Interviewer: The target is an archaeal DUF5655 domain-containing protein.

Target sequence: MKFEELWDIIIKDLPETKQFQSLSQTGKFHAKYSGGRIHITTQSSVWTIERSDMRKIWNKALLLDENLRFKHFSYSQENIRSLSFILALMRDFVGQNKME

Starting minibinder sequence: MTEAERQKARIIDLAQELVDGNKGQAGHAEYLDLALRAALKLARAITDPAEIDKYDDVYDMAEIAYIDVLAEPGPFDRAGMEAQLRPIIAKAQ

Computed backbone of the complex, before any changes:
Amino acid sequence: MKFEELWDIIIKDLPETKQFQSLSQTGKFHAKYSGGRIHITTQSSVWTIERSDMRKIWNKALLLDENLRFKHFSYSQENIRSLSFILALMRDFVGQNKME
Amino acid sequence: MTEAERQKARIIDLAQELVDGNKGQAGHAEYLDLALRAALKLARAITDPAEIDKYDDVYDMAEIAYIDVLAEPGPFDRAGMEAQLRPIIAKAQ
């Protein structure tokens, strides 16, 4: 799936705030699309994911074997601070192990 | 002692020091950054995929804690910090 297709799926699903589990499944966060950005809310923080950051990660993810795609260590050179949220969202919407 | 053993011990020590005392916002962020760096070094030293996954989970938890510390504008919340760090310590062991 190309990034543009993944992005369109995500932004159509998130005009309303939705809850997600962290990649490790030890925490939860909320996400909402607004104003060209994805807004993340945790218990104690508000964070923003840029489209360009998601595109960088997904384009690298397409070059990786599926078993490496949603691992933080696969992206250690990208210097992206919201990697945990980006990977959790992409895994959830791509549906690697569960409901499509 | 192997490199993997050193980095595991370093992650545990850093997290325990964060539980044991208030380091201020900048100090907590510094120690969490050091733990993230130690987790990357550990991942390079481990060959067992199950162990790599375990410490990738440690990284996920530590990064979220790091972001929460950076974004947290209010006074230090010791109980909240401990609640975030205890699962990290347990997972790293």

All structures and binding effects discussed here are computed predictions, not measurements.

The first mutant is D56S, in the binder's helix 3. What happens?

Designer: D56 lies against the target's K71, H72 and F73, hydrogen bonding to the H72 side chain and the backbone of H72 and F73. With serine, predicted binding is far weaker, and the starting design remains the baseline. No reliable bound arrangement emerges. Serine is probably too short to replace a carboxylate that holds several partners at once.

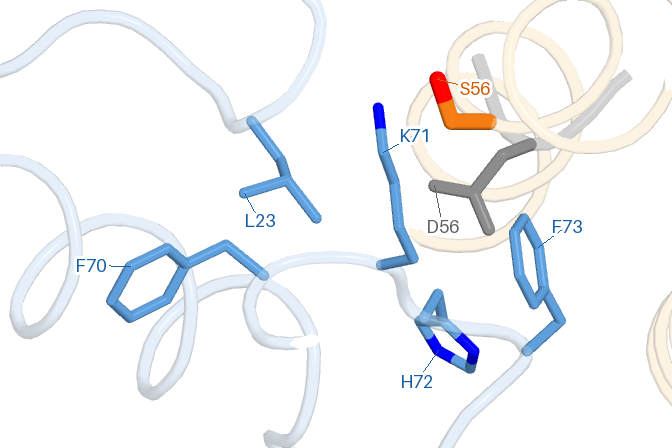
D56S near target residues K71, H72 and F73, with the old side chain gray, the new one orange and the target's residues blue. These views use one predicted model apiece and draw its polar contacts as dashes; a bond that most other predictions lack is treated as absent in the text.

Interviewer: What about A43F, in helix 2?

Designer: The alanine touches the target's F73. The modelled interface improves, so this mutant becomes the baseline. Phenylalanine keeps that contact and also reaches target H72 and S76, suggesting that its ring fills spare room beside the target's aromatic side chains.

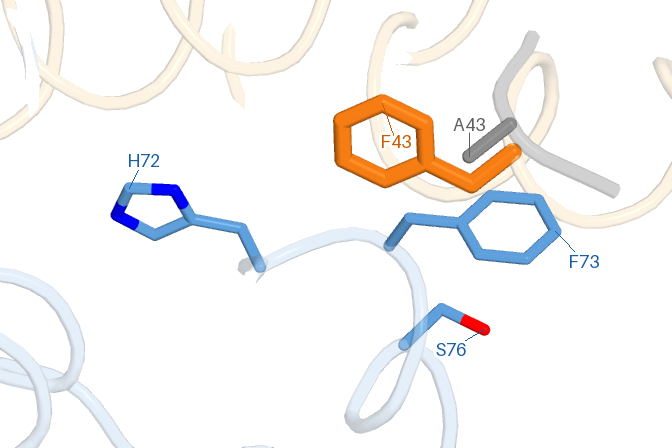
A43F with target H72, F73 and S76, the old binder laid onto the new pose.

Interviewer: How does E63Q in helix 3 fare?

Designer: E63 sits against target S82 and hydrogen bonds to the backbone of L83 and S84 and to the S84 hydroxyl. The mutant is predicted to bind more weakly and is dropped. Glutamine touches S84 without those bonds, while the binder's D60 loses its bond to S84 and its I64 leaves target F85. A carboxylate likely suits the backbone NH groups at this helix's start better than an amide does.

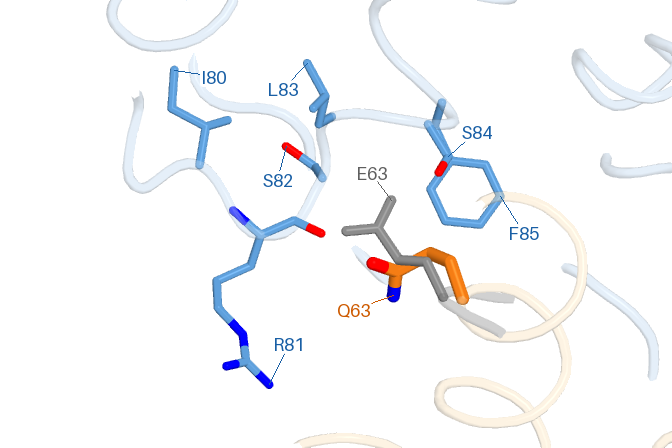
E63Q beside the target stretch from I80 to F85.

Interviewer: And I52Y, early in the same helix?

Designer: I52 rests on the target's F73. The modelled interface deteriorates sharply, so isoleucine stays. The mutant cannot be placed with confidence, but tyrosine may be too bulky for a spot where the binder's F43 also meets that ring.

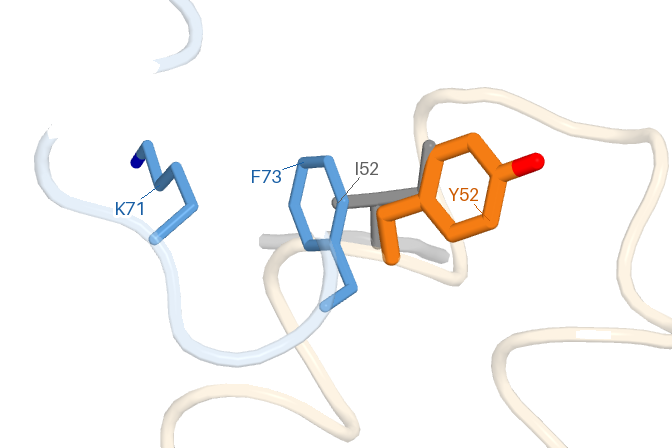
I52Y with target K71 and F73.

Interviewer: What does L70V do at the other end of helix 3?

Designer: L70 only grazes target W47. This mutant is predicted to bind more tightly, and V70 joins the baseline. Valine also just brushes W47, so that contact doesn't explain the gain. Elsewhere, binder L36 now meets target R81, and binder A71 forms a backbone-to-backbone hydrogen bond with target V46. Perhaps the smaller side chain lets the binder settle differently.

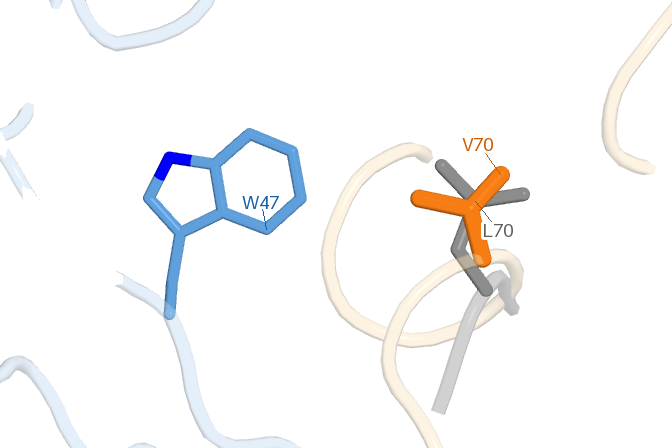
L70V next to target W47.

Interviewer: How about M61L, midway along helix 3?

Designer: M61 leans on the target's T26. Predicted binding is weaker with leucine, and methionine is kept. Leucine still touches T26, but the backbone bond from binder A71 to target V46 disappears. A branched side chain may fit less easily here than flexible methionine, nudging the binder aside.

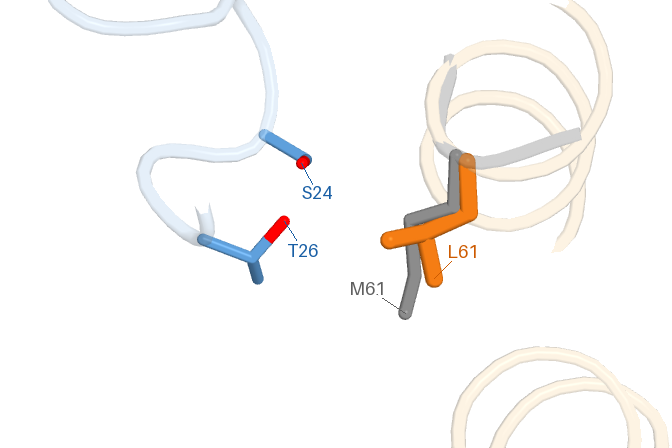
M61L with target S24 and T26.

Interviewer: What does E63Q do now that the baseline carries V70?

Designer: Here E63 contacts target R81 and L83, with the same hydrogen bonds to L83 and S84. The modelled interface deteriorates greatly, and the baseline stands. Glutamine bonds to S84 and the R81 backbone, but not to L83. Binder A71 gains contact with target S45 yet loses its V46 bond, and binder L36 and D60 lose their contact with R81 and bond to S84, respectively. Both glutamine mutants lose that D60 bond, so glutamate seems to support a wider network.

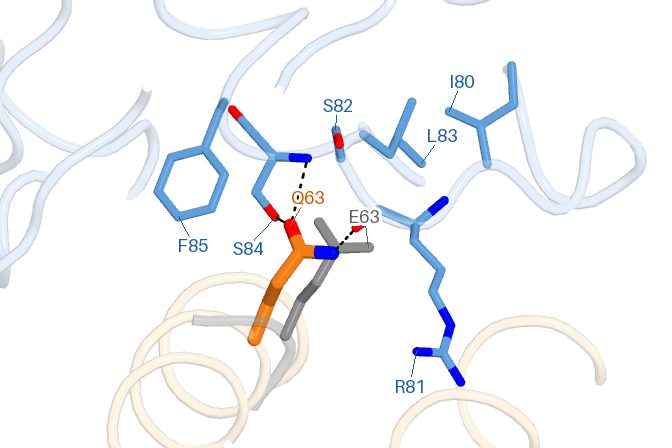
E63Q among target residues including R81, L83 and S84.

Interviewer: What comes of I46M, in the loop after helix 2?

Designer: I46 makes only glancing contact with target F73. The mutant is predicted to bind much more weakly and is set aside. It has no dependable pose, and so small a contact doesn't explain the loss. Isoleucine might help hold the binder's own loop in shape.

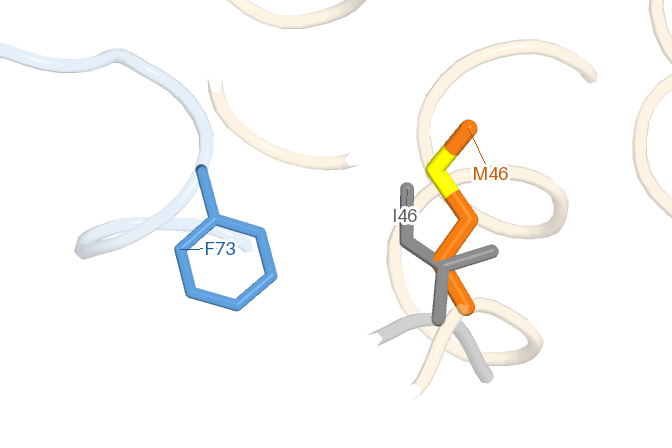
I46M near target F73, the mutant laid onto the baseline pose.

Interviewer: And D60I, in helix 3?

Designer: D60 hydrogen bonds to the target's S22, S24 and S84 and the S24 backbone, and nestles against L23 and H72. Predicted binding is far weaker, so aspartate remains. No convincing complex forms in the model. Isoleucine's side chain cannot hydrogen bond, which presumably leaves those serines without a partner.

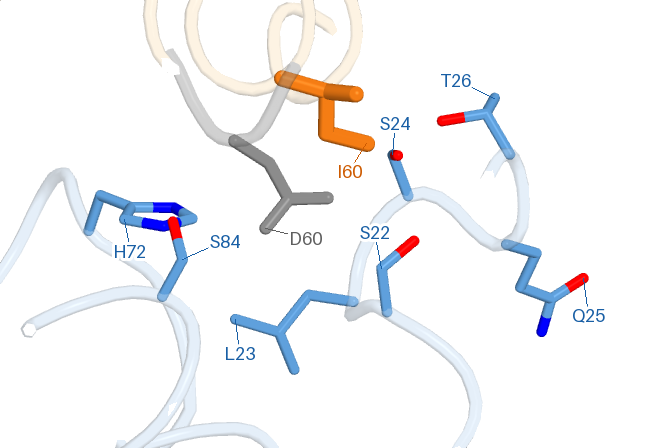
D60I laid onto the baseline pose, with target S22, L23, S24, H72 and S84.

Interviewer: Back at position 61, what does M61Q give?

Designer: Methionine's partner is still target T26. The modelled interface deteriorates severely, and the edit is not kept. The binder's placement becomes uncertain. Since leucine costs less than polar glutamine, the position seems to favor a nonpolar side chain, with methionine's shape fitting best of the three.

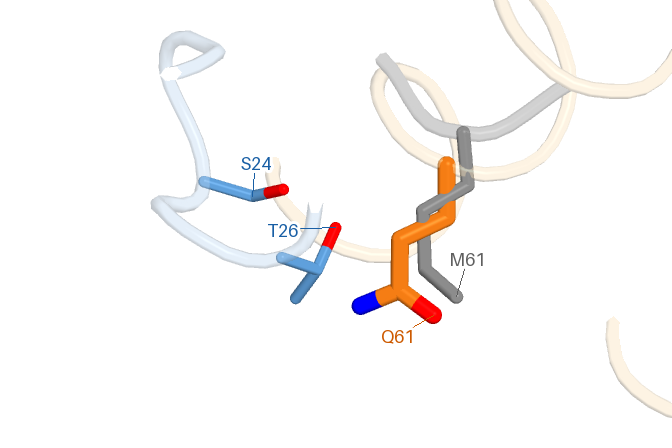
M61Q beside target S24 and T26.

Interviewer: How does a mutant with both I52A and A71T do?

Designer: I52 touches target F73, while A71, in the loop after helix 3, touches target W47 and bonds to the V46 backbone. The pair is predicted to bind far more weakly, so neither edit carries forward. A52 still meets F73 and T71 still meets W47, but the V46 bond is gone. Binder P49 and E72 pick up target F73 and S44, respectively, while target R81 loses its salt bridge to binder D33 and its proximity to L36 and R37. The binder appears to shift, though neither edit can be blamed alone.

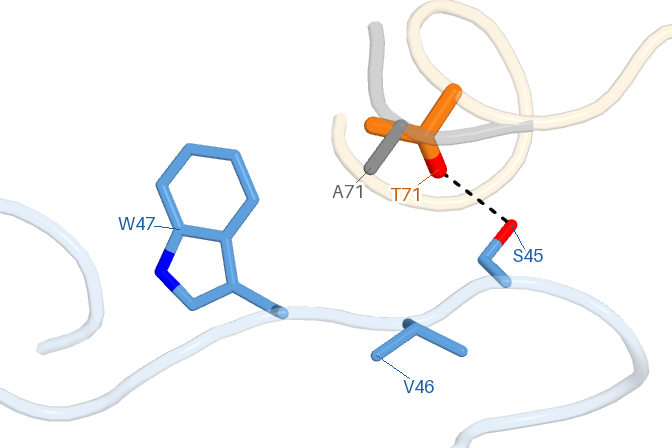
A71T with target S45, V46 and W47.

Interviewer: What about D68Y, late in helix 3?

Designer: D68 hydrogen bonds to the target's T42 and S45. With tyrosine the modelled interface deteriorates markedly, and D68 is retained. The prediction settles on no trustworthy pose. A large ring probably cannot meet those hydroxyls as a compact carboxylate does.

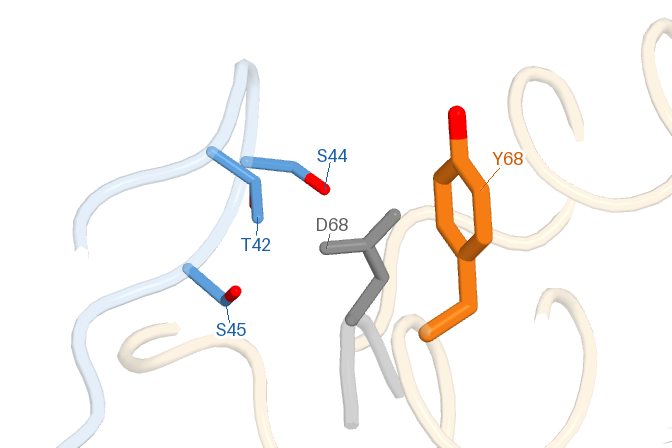
D68Y overlaid on the baseline pose, with target T42, S44 and S45.

Interviewer: And R44V, in helix 2?

Designer: R44 skims target S76 and Q77. Much weaker binding is predicted, leaving the baseline unchanged. There is no reliable pose to inspect, and those faint contacts hardly account for the result. Valine's low helix propensity or the lost charge could contribute.

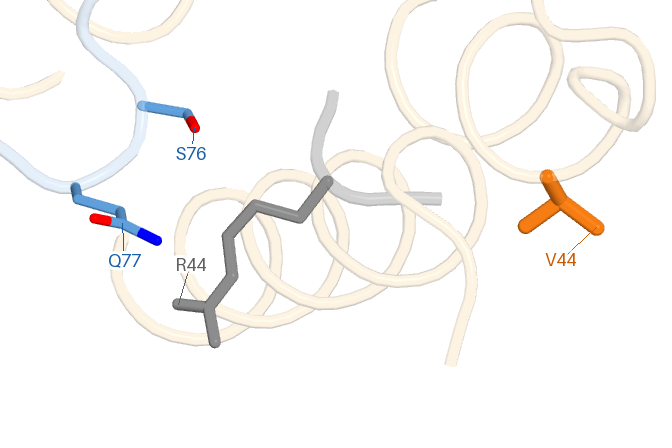
R44V overlaid on the baseline pose, near target S76 and Q77.

Interviewer: What happens with R37S and E72P together?

Designer: R37, in helix 2, puts its positive charge near the target's R81, and E72, in the loop after helix 3, lightly touches target S44 and S45. The modelled interface improves, and both edits enter the baseline. S37 hydrogen bonds to R81, while P72 remains in marginal contact. Binder Y59 and the D33 backbone also gain bonds to R81, and binder D68 meets S44. Relieving charge repulsion and stiffening the loop are both plausible causes, but no mutant separates them.

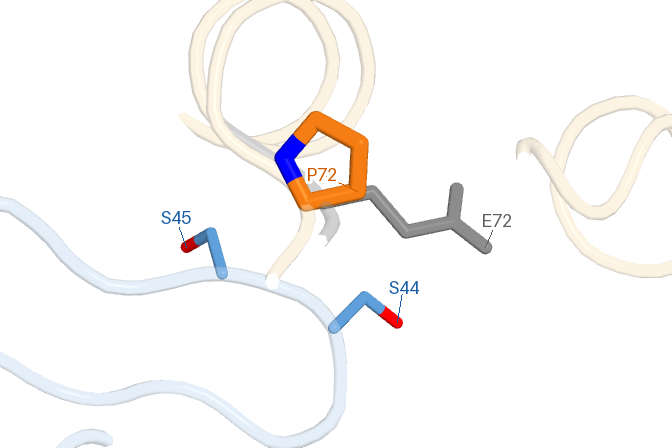
E72P beside target S44 and S45.

Interviewer: How about L36Q combined with I67E?

Designer: L36, in helix 2, lies along target R81, and I67, in helix 3, sits against target W47 and F85. This mutant is predicted to bind far more weakly, and both edits are discarded. Its bound position is unresolved. Each edit makes a nonpolar contact polar, and a charge against aromatic rings could be costly, but their separate effects are unknown.

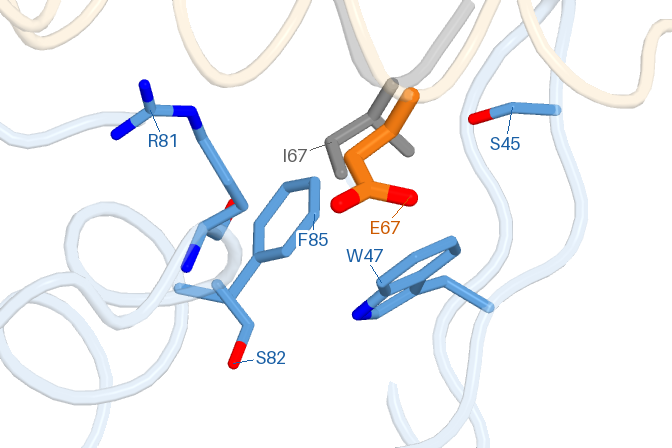
I67E laid onto the baseline pose, with target W47, R81 and F85.

Interviewer: What does P73V do in the loop after helix 3?

Designer: P73 contacts the target's S45. Tighter binding is predicted, making this mutant the baseline. V73 touches target S44, S45 and V46 and forms a backbone-to-backbone hydrogen bond with S44, although binder Y59 loses its bond to target R81. Valine has the backbone NH and freedom that proline lacks, which may help the loop pair with the target.

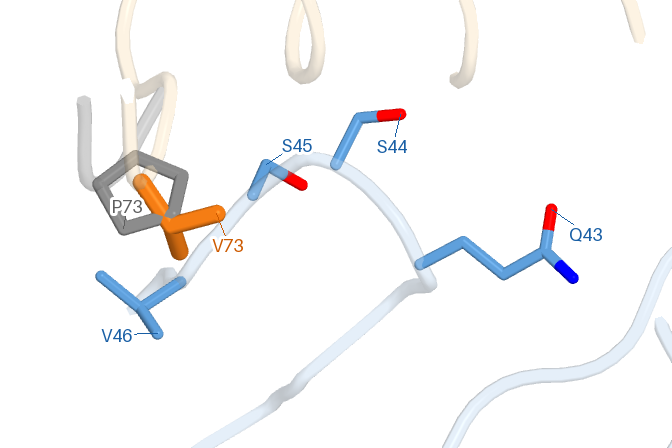
P73V along target Q43, S44, S45 and V46.

Interviewer: And Y66R, in helix 3?

Designer: Y66 rests against the target's R81. The modelled interface deteriorates substantially, so tyrosine stays. The new arginine brings a like charge close to R81, which loses its salt bridge and hydrogen bond with binder D33 and its contact with binder L36. Repulsion likely drives R81 out of place.

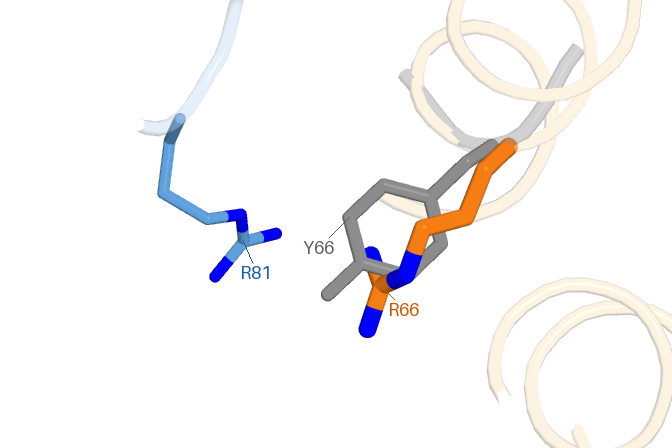
Y66R next to target R81.

Interviewer: Which design is best overall?

Designer: The one carrying R37S, A43F, L70V, E72P and P73V, which is predicted to bind far more tightly than the start.

Its sequence: MTEAERQKARIIDLAQELVDGNKGQAGHAEYLDLALSAALKLFRAITDPAEIDKYDDVYDMAEIAYIDVVAPVGPFDRAGMEAQLRPIIAKAQ

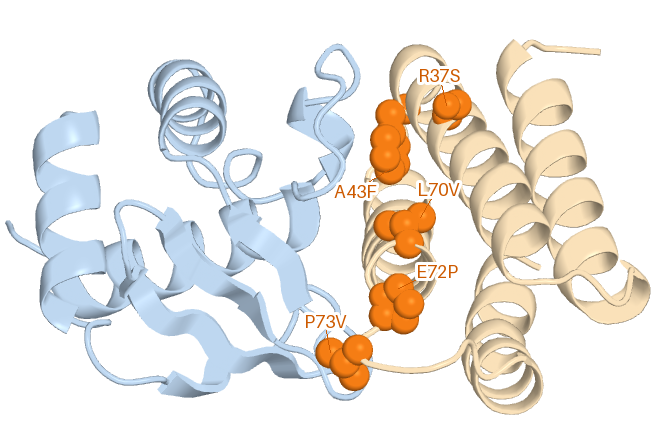
The whole final complex, with the target pale blue, the binder pale orange and side chains that differ from the start as orange spheres.

Interviewer: So what does this target want from a binder?

Designer: The predictions favor carboxylates along helix 3 that meet hydroxyls and backbone groups: D56 at target H72 and F73, D60 at S22, S24 and S84, E63 at L83 and S84, and D68 at T42 and S45. Around them, they favor well-fitted nonpolar side chains, with F43 and I52 on target F73, M61 on T26, and probably I64 and I67 on the patch formed by F85 and W47.

Target R81 appears best served by the binder's acidic D33 and uncharged L36, S37 and Y66. Valines at binder positions 70 and 73 are favored too, with A71 and V73 pairing backbones with target V46 and S44.

The predictions argue against removing the helix 3 carboxylates that make these bonds, adding positive charge near target R81, or putting tyrosine at binder position 52 or a polar residue at 61. They also caution against treating lightly contacting residues, such as the binder's R44 and I46, as free to change.